# Fitting a minibinder to uroporphyrin-III C-methyltransferase

A tryptophan sits in a loop of bacterial uroporphyrin-III C-methyltransferase, with an arginine two residues away on either side. This mix of aromatic surface and positive charge is part of the target site for a 64-residue helical minibinder.

Target sequence: MTLMLKRVYDAPGPEDGFRVLVDRLWPRGVSKEAAKVDLWLKEVAPSPDLRKFFNHDPERWEEFRSLYTKELEANSAVDTIRERMREGDVTLVYAARDRAINHAAVLAAFIERSGEVR

Starting binder: GPNMTFEEKVDFVDGPVADEVYEQFERYARARLAAAGQTDLDALTTNEVYDLLDEFIDEYWANQ

The predicted pose of the binder on its target:
Amino acid sequence: MTLMLKRVYDAPGPEDGFRVLVDRLWPRGVSKEAAKVDLWLKEVAPSPDLRKFFNHDPERWEEFRSLYTKELEANSAVDTIRERMREGDVTLVYAARDRAINHAAVLAAFIERSGEVR
Amino acid sequence: GPNMTFEEKVDFVDGPVADEVYEQFERYARARLAAAGQTDLDALTTNEVYDLLDEFIDEYWANQ
Repeated sequence: MTLMLKRVYDAPGPEDGFRVLVDRLWPRGVSKEAAKVDLWLKEVAPSPDLRKFFNHDPERWEEFRSLYTKELEANSAVDTIRERMREGDVTLVYAARDRAINHAAVLAAFIERSGEVR
Repeated sequence: GPNMTFEEKVDFVDGPVADEVYEQFERYARARLAAAGQTDLDALTTNEVYDLLDEFIDEYWANQ
């Protein structure tokens, strides 16, 4: 089973499998019908304090990755994604403009490095 | 900084949020400024917008 990343503003496709939105708030300019999100899992997003710390500052990216990884180690909401990955392909959907420097990329790497697919 | 509007600061801090959420947050922010005797949302710094947004988000989800 494959874990993928896609911006919510990119067109959904059948290759996406189960689509999980991992932002705390619904993205601007896209209806729920158009987004084709199967699950809105806001509980897996970074804590408010951590988002404020990062504040889109590239110089803080490495520390953000480390701190968010620590949050994920203790976050049972990650298991919801792992359960879906046992059933088929999963796409993490996010709104952030930077496709590489965003929390969804950290989450995907966490899941793949942990090797825990259940 | 002072060269961004309130809406642009919201987009910077948390990314583009749905219009109805933004409108609710704008009302929240105006009420909080009014309590402090202020009216100019565009005068808020990005850190102040971020703090207000975090408070708003907690309240928003508590009421869902």

All structures and binding outcomes here come from computation, and none has been measured at the bench. Each variant is built on the best design so far, called the baseline, and compared with it. Replacements are always in the binder.

## 1. Positions 14 and 51

The first variant changes D to T at position 14, in helix 1, and D to N at position 51, in helix 3. The starting design has no reliable placement on the target, so neither aspartate has known partners. The variant ranks worse. It sheds two negative charges and also lacks a settled pose, leaving the cause open.

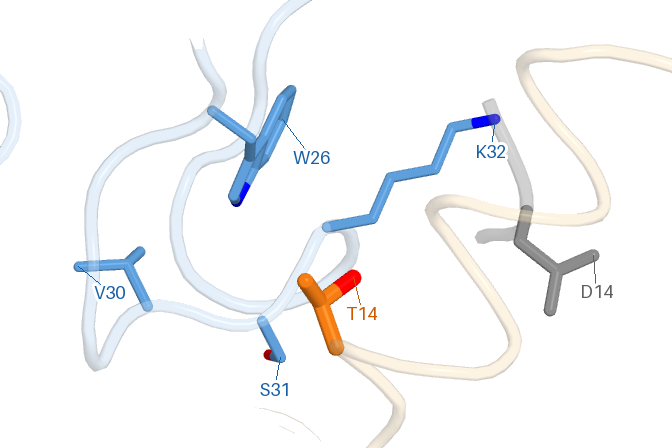
D to T at position 14 near target W26, V30 and K32, with the old binder laid onto the new pose, the old side chain gray, the new orange and the target blue. These views use one predicted model apiece and draw its polar contacts as dashes; the text counts only contacts that most of the models share.

## 2. Positions 22 and 54

Next come Y to R at position 22, in helix 2, and D to E at position 54, in helix 3. Predicted binding is worse, and the placement stays uncertain. An added arginine may be unwelcome near a basic site, though no contacts confirm this.

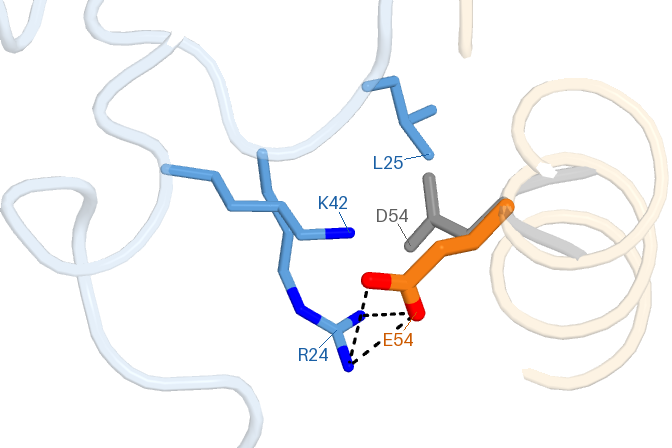
D to E at position 54 with target R24, L25 and K42, the old binder laid onto the new pose.

## 3. Positions 16 and 47

This variant pairs P to E at position 16, in the loop after helix 1, with N to F at position 47, in helix 3. It ranks below the starting design. There is no dependable model of the complex to say why.

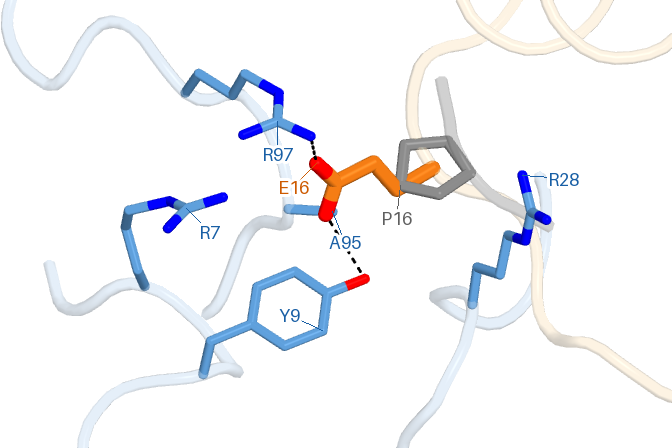
P to E at position 16 with target Y9, R28 and R97.

## 4. Positions 18 and 61

The loop takes A to Y at position 18, while helix 3 takes W to R at position 61. The result is predicted to bind worse, with no clear pose. Either a crowded loop or the swap of a large ring for a positive charge could be responsible.

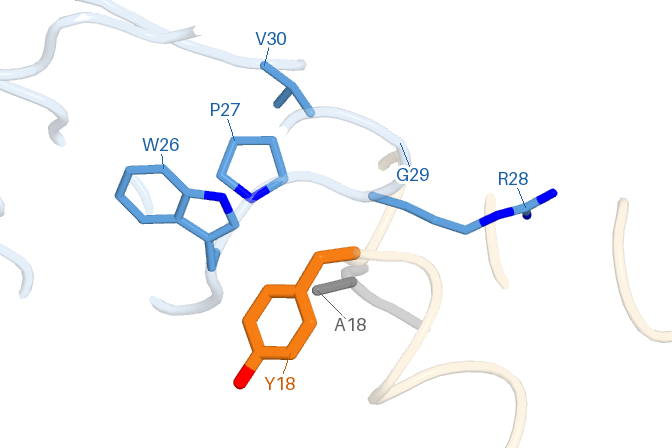
A to Y at position 18 with target W26, P27 and R28.

## 5. Positions 22 and 50

Two tyrosines change: Y to F at position 22 removes a hydroxyl, and Y to E at position 50 puts an acid in helix 3. The variant ranks worse. Its contacts are unresolved, but extra negative charge evidently does not guarantee a gain.

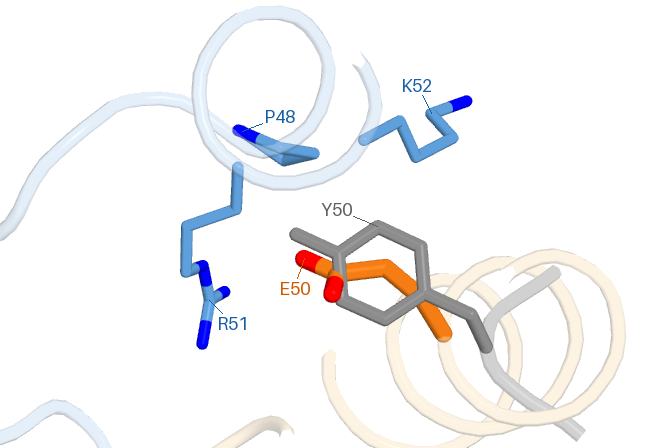
Y to E at position 50 with target P48, R51 and K52.

## 6. Positions 50 and 54

Here Y to L at position 50 trades the ring for a branched hydrocarbon, and D to E at position 54 lengthens an acid. Binding is expected to be worse. Without a trustworthy pose, the loss goes unexplained.

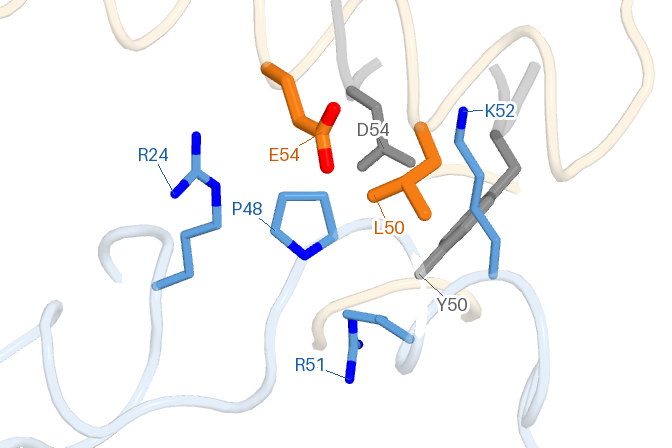
Y to L at position 50 and D to E at position 54 with target R24, P48, R51 and K52.

## 7. Positions 16 and 50

P to Q at position 16 frees the loop backbone, and Y to W at position 50 enlarges the aromatic side chain. This pair ranks worse, with no reliable contacts to interpret. The starting design remains the baseline.

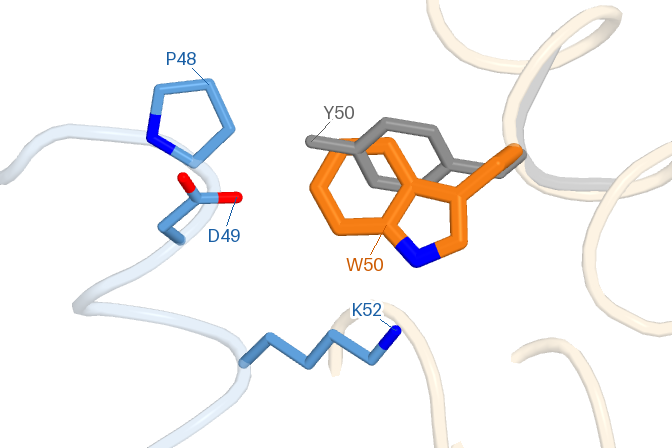
Y to W at position 50 with target P48, D49 and K52, the old binder laid onto the new pose.

## 8. Positions 14 and 21

Two side chains with no established partners each gain a carbon: D to E at position 14 and V to I at position 21, in helix 2. The variant is predicted to bind better and becomes the baseline.

The binder now has a well-defined pose. Its E14 forms salt bridges with target R24 and R51 and lies against R24 and L25, while its I21 rests on target L25 and W26. Extra reach plausibly lets the acid span both arginines and the isoleucine meet the hydrophobic patch, but the two contributions cannot be separated.

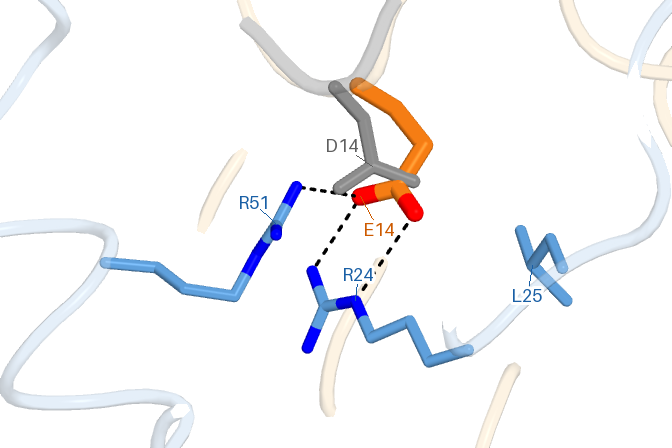
D to E at position 14 with target R24, L25 and R51.

## 9. Position 16

The lone replacement is P to N at position 16. The proline leans on target R28, and their backbones share a hydrogen bond. The variant ranks worse, and its placement becomes uncertain. Asparagine may give up proline's rigidity without offering the arginine much in return.

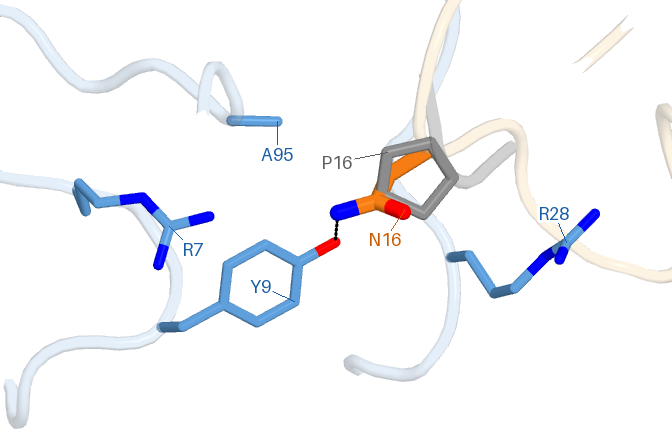
P to N at position 16 with target R7, Y9 and R28.

## 10. Positions 16 and 47

P to E at position 16 and N to F at position 47 are now tried on the current baseline, where the proline touches target R28 and the asparagine target K52. The pair ranks better, and both are kept.

Binder E16 preserves the backbone hydrogen bond and packing with R28, and binder D11 gains a salt bridge to that arginine. F47 only grazes target K52 and N55. An acid may suit the basic surroundings of position 16, though neither replacement is tested alone. The same pair loses in variant 3, so its value depends on the rest of the binder.

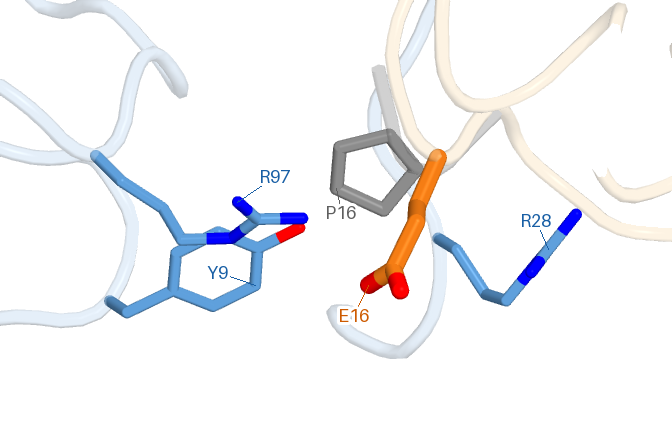
P to E at position 16 with target Y9, R28 and R97.

## 11. Positions 16 and 50

This variant combines E to P at position 16, beside target R28, with Y to Q at position 50. The tyrosine lies across target R51, K52 and N55 and hydrogen-bonds to N55. Predicted binding is far worse, and no clear pose survives. Since proline supports a pose in variant 8, the missing ring is the likelier cause.

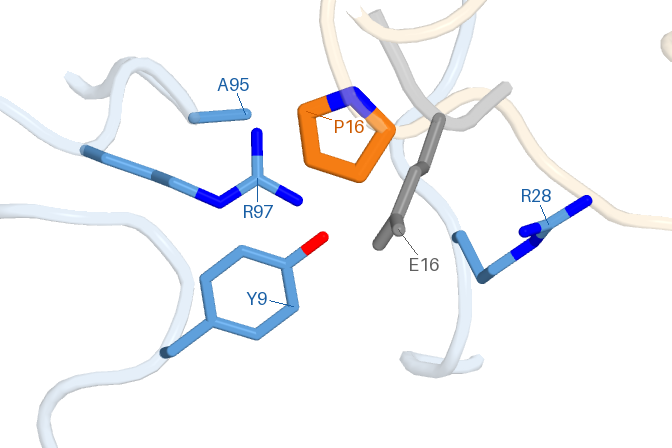
E to P at position 16 with target Y9, R28 and R97.

## 12. Positions 51 and 54

Helix 3 receives D to G at position 51 and D to L at position 54. The first aspartate forms a salt bridge with target K52; the second pairs with target R24 and touches P48. The variant ranks far worse and cannot be placed reliably. Losing both charge pairs probably matters, and glycine may also loosen the helix.

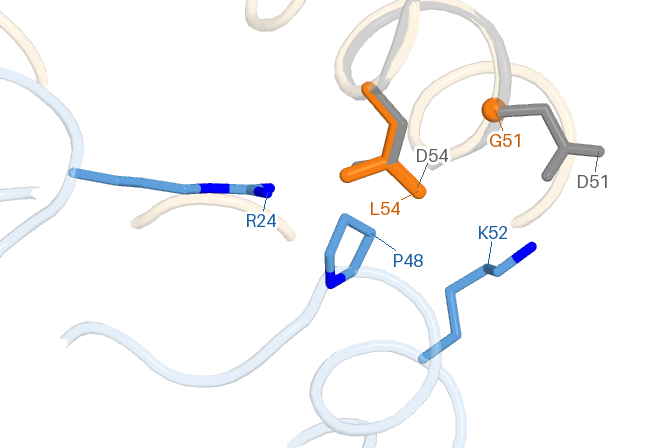
D to G at position 51 and D to L at position 54 with target R24, P48 and K52, the variant laid onto the earlier pose.

## 13. Position 57

I to V at position 57 trims a helix 3 side chain that sits against target R24 and L25. The design is predicted to bind better and takes over as the baseline. Valine touches the same residues, so the contacts do not explain the gain.

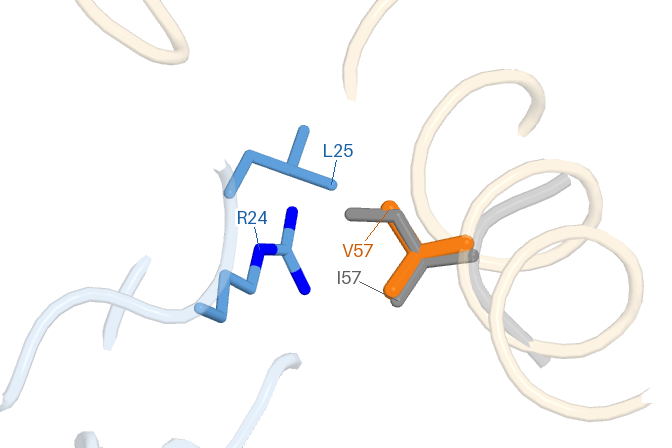
I to V at position 57 with target R24 and L25.

## 14. Position 60

Y to F at position 60 removes the hydroxyl from a helix 3 ring resting on target L25. It ranks worse. Phenylalanine still meets L25, but binder Y50 loses touch with target R51, which suggests a small shift in how the helix sits.

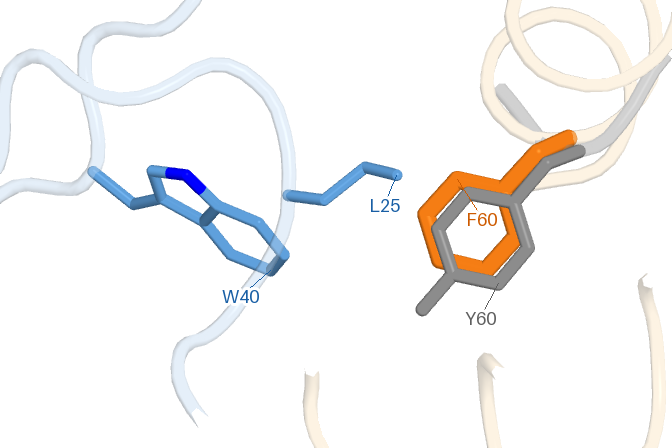
Y to F at position 60 with target L25 and W40.

## 15. Positions 9 and 11

Helix 1 gets K to M at position 9 and D to N at position 11. The lysine has no lasting target contact, while the aspartate forms a salt bridge with target R28. The variant ranks better, and both replacements carry forward.

M9 likewise finds no steady partner, and N11 merely brushes R28, so the contacts offer no clear reason. The lost bridge may be dispensable because binder E7 also pairs with R28.

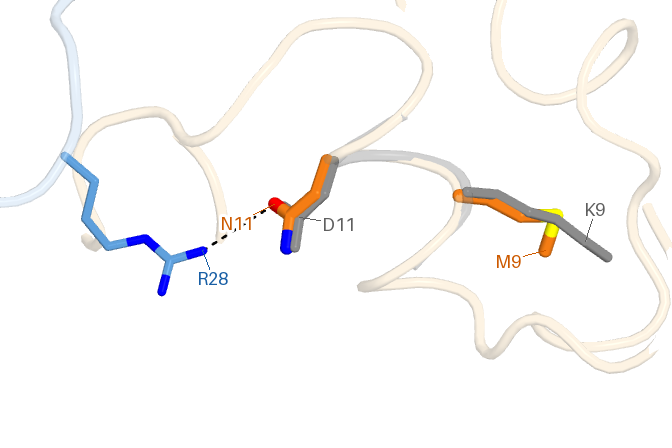
K to M at position 9 and D to N at position 11 with target R28.

## 16. Positions 21 and 54

The replacements are I to V at position 21, which touches target L25 and W26, and D to W at position 54, which meets target R24 and P48. Binding is predicted to be far worse, with no settled pose. The shorter valine may cover less of the hydrophobic patch, and bulky tryptophan cannot reproduce the salt bridge to R24.

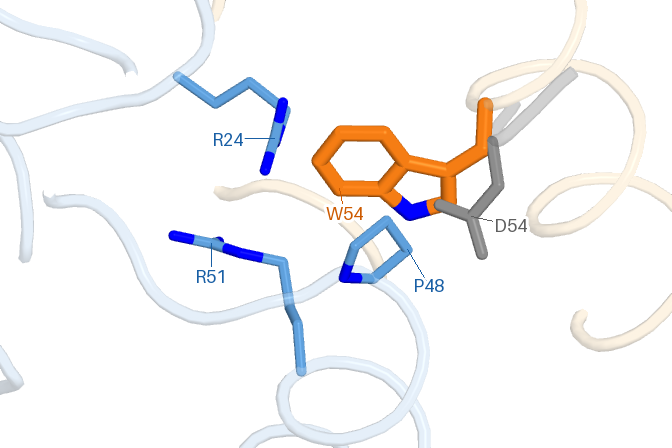
D to W at position 54 with target R24, P48 and R51.

## 17. Positions 16 and 18

The loop takes E to L at position 16 and A to K at position 18. The old residues nestle against target R28 and W26 respectively, each with a hydrogen bond between backbones. The variant falls far below the baseline, and its placement is unclear. Removing an acid and adding a long, positive side chain near R28 may disrupt this close pairing of loops.

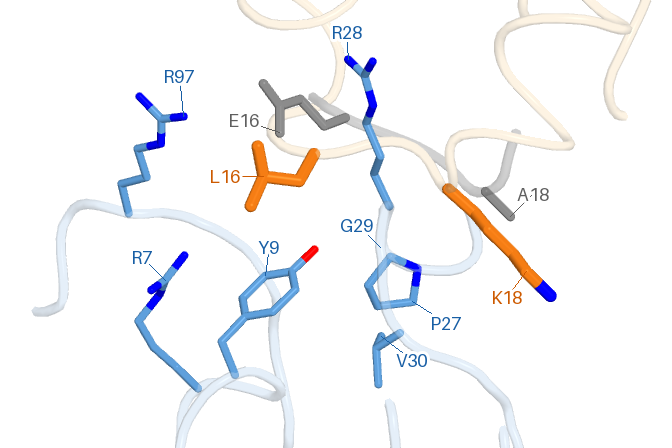
E to L at position 16 and A to K at position 18 with target Y9, P27, R28 and V30.

## 18. Positions 16 and 57

E to D at position 16 shortens the acid beside target R28, and V to Q at position 57 makes the side chain touching target R24 and L25 polar. The pair ranks far worse and yields no dependable pose. Glutamine may fit poorly against leucine, or aspartate may alter the loop's shape.

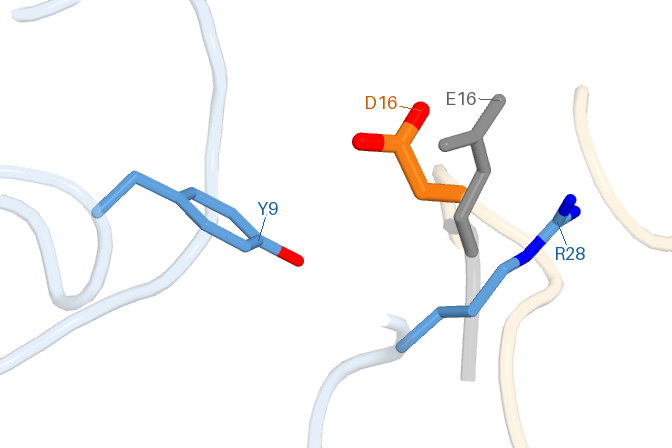
E to D at position 16 with target Y9 and R28, the variant laid onto the earlier pose.

## 19. Positions 7 and 50

E to Y at position 7, in helix 1, accompanies Y to Q at position 50. The glutamate forms a salt bridge with target R28, and the old tyrosine spans target R51, K52 and N55. The variant is predicted to bind far worse.

Y7 lies against R28 and hydrogen-bonds to it, but the charge pair is gone. Q50 reaches only K52. Binder F47 loses its contact with K52, although the backbone of binder V13 gains a hydrogen bond to R51. Both variants with Q50 fare very poorly, which points to the ring's importance without isolating it.

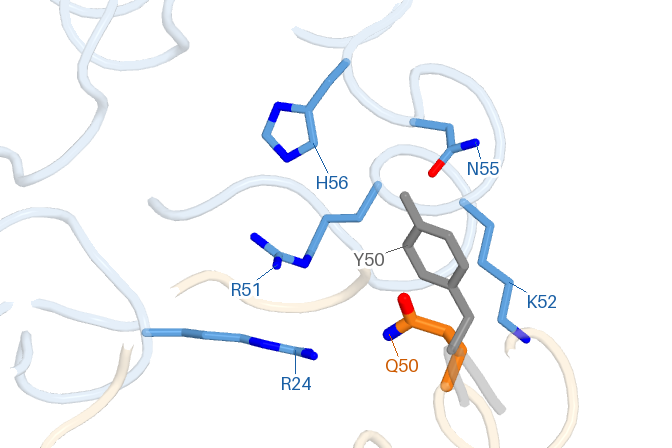
Y to Q at position 50 with target R51, K52 and N55.

## What the predictions favor

The best design is variant 15, which ranks far better than the start. It carries M9, N11, E14, E16, I21, F47 and V57, and its modelled interface is well defined.

Final binder: GPNMTFEEMVNFVEGEVADEIYEQFERYARARLAAAGQTDLDALTTFEVYDLLDEFVDEYWANQ

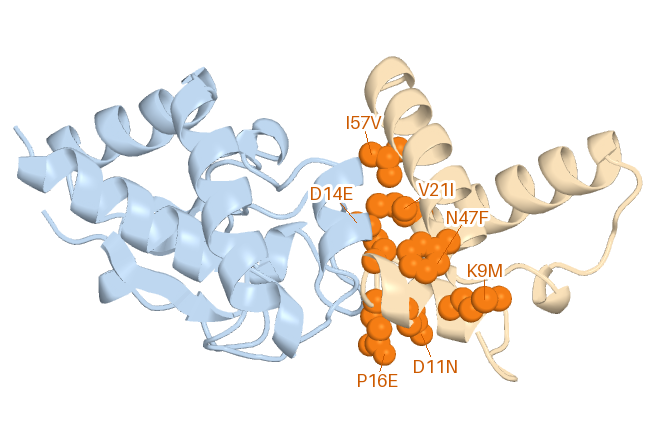
The final complex, with the target pale blue, the binder pale orange and side chains that differ from the start as orange spheres.

The predictions favor acids placed to meet the target's basic residues. Binder E14 spans R24 and R51, D54 pairs with R24, D51 with K52, and E7 and D19 with R28. Placement appears to count for more than total charge, since position 11 does without its acid.

Around target L25 and W26, the favored side chains are hydrophobic: binder V17, I21, a compact V57 and Y60, which ranks better with its hydroxyl. Binder Y50 covers target R51, K52 and N55, W61 rests on target W40 and K42, and F12 meets target N55 and H56. In the binder loop, glutamate at 16 and a small alanine at 18 pair backbone to backbone with target R28 and W26.

Most replacements come in pairs, so the cautions are tentative. The predictions argue against replacing the tyrosine at 50, removing the acids at 51 and 54, enlarging position 18, making position 57 polar, or putting asparagine, aspartate or leucine at 16.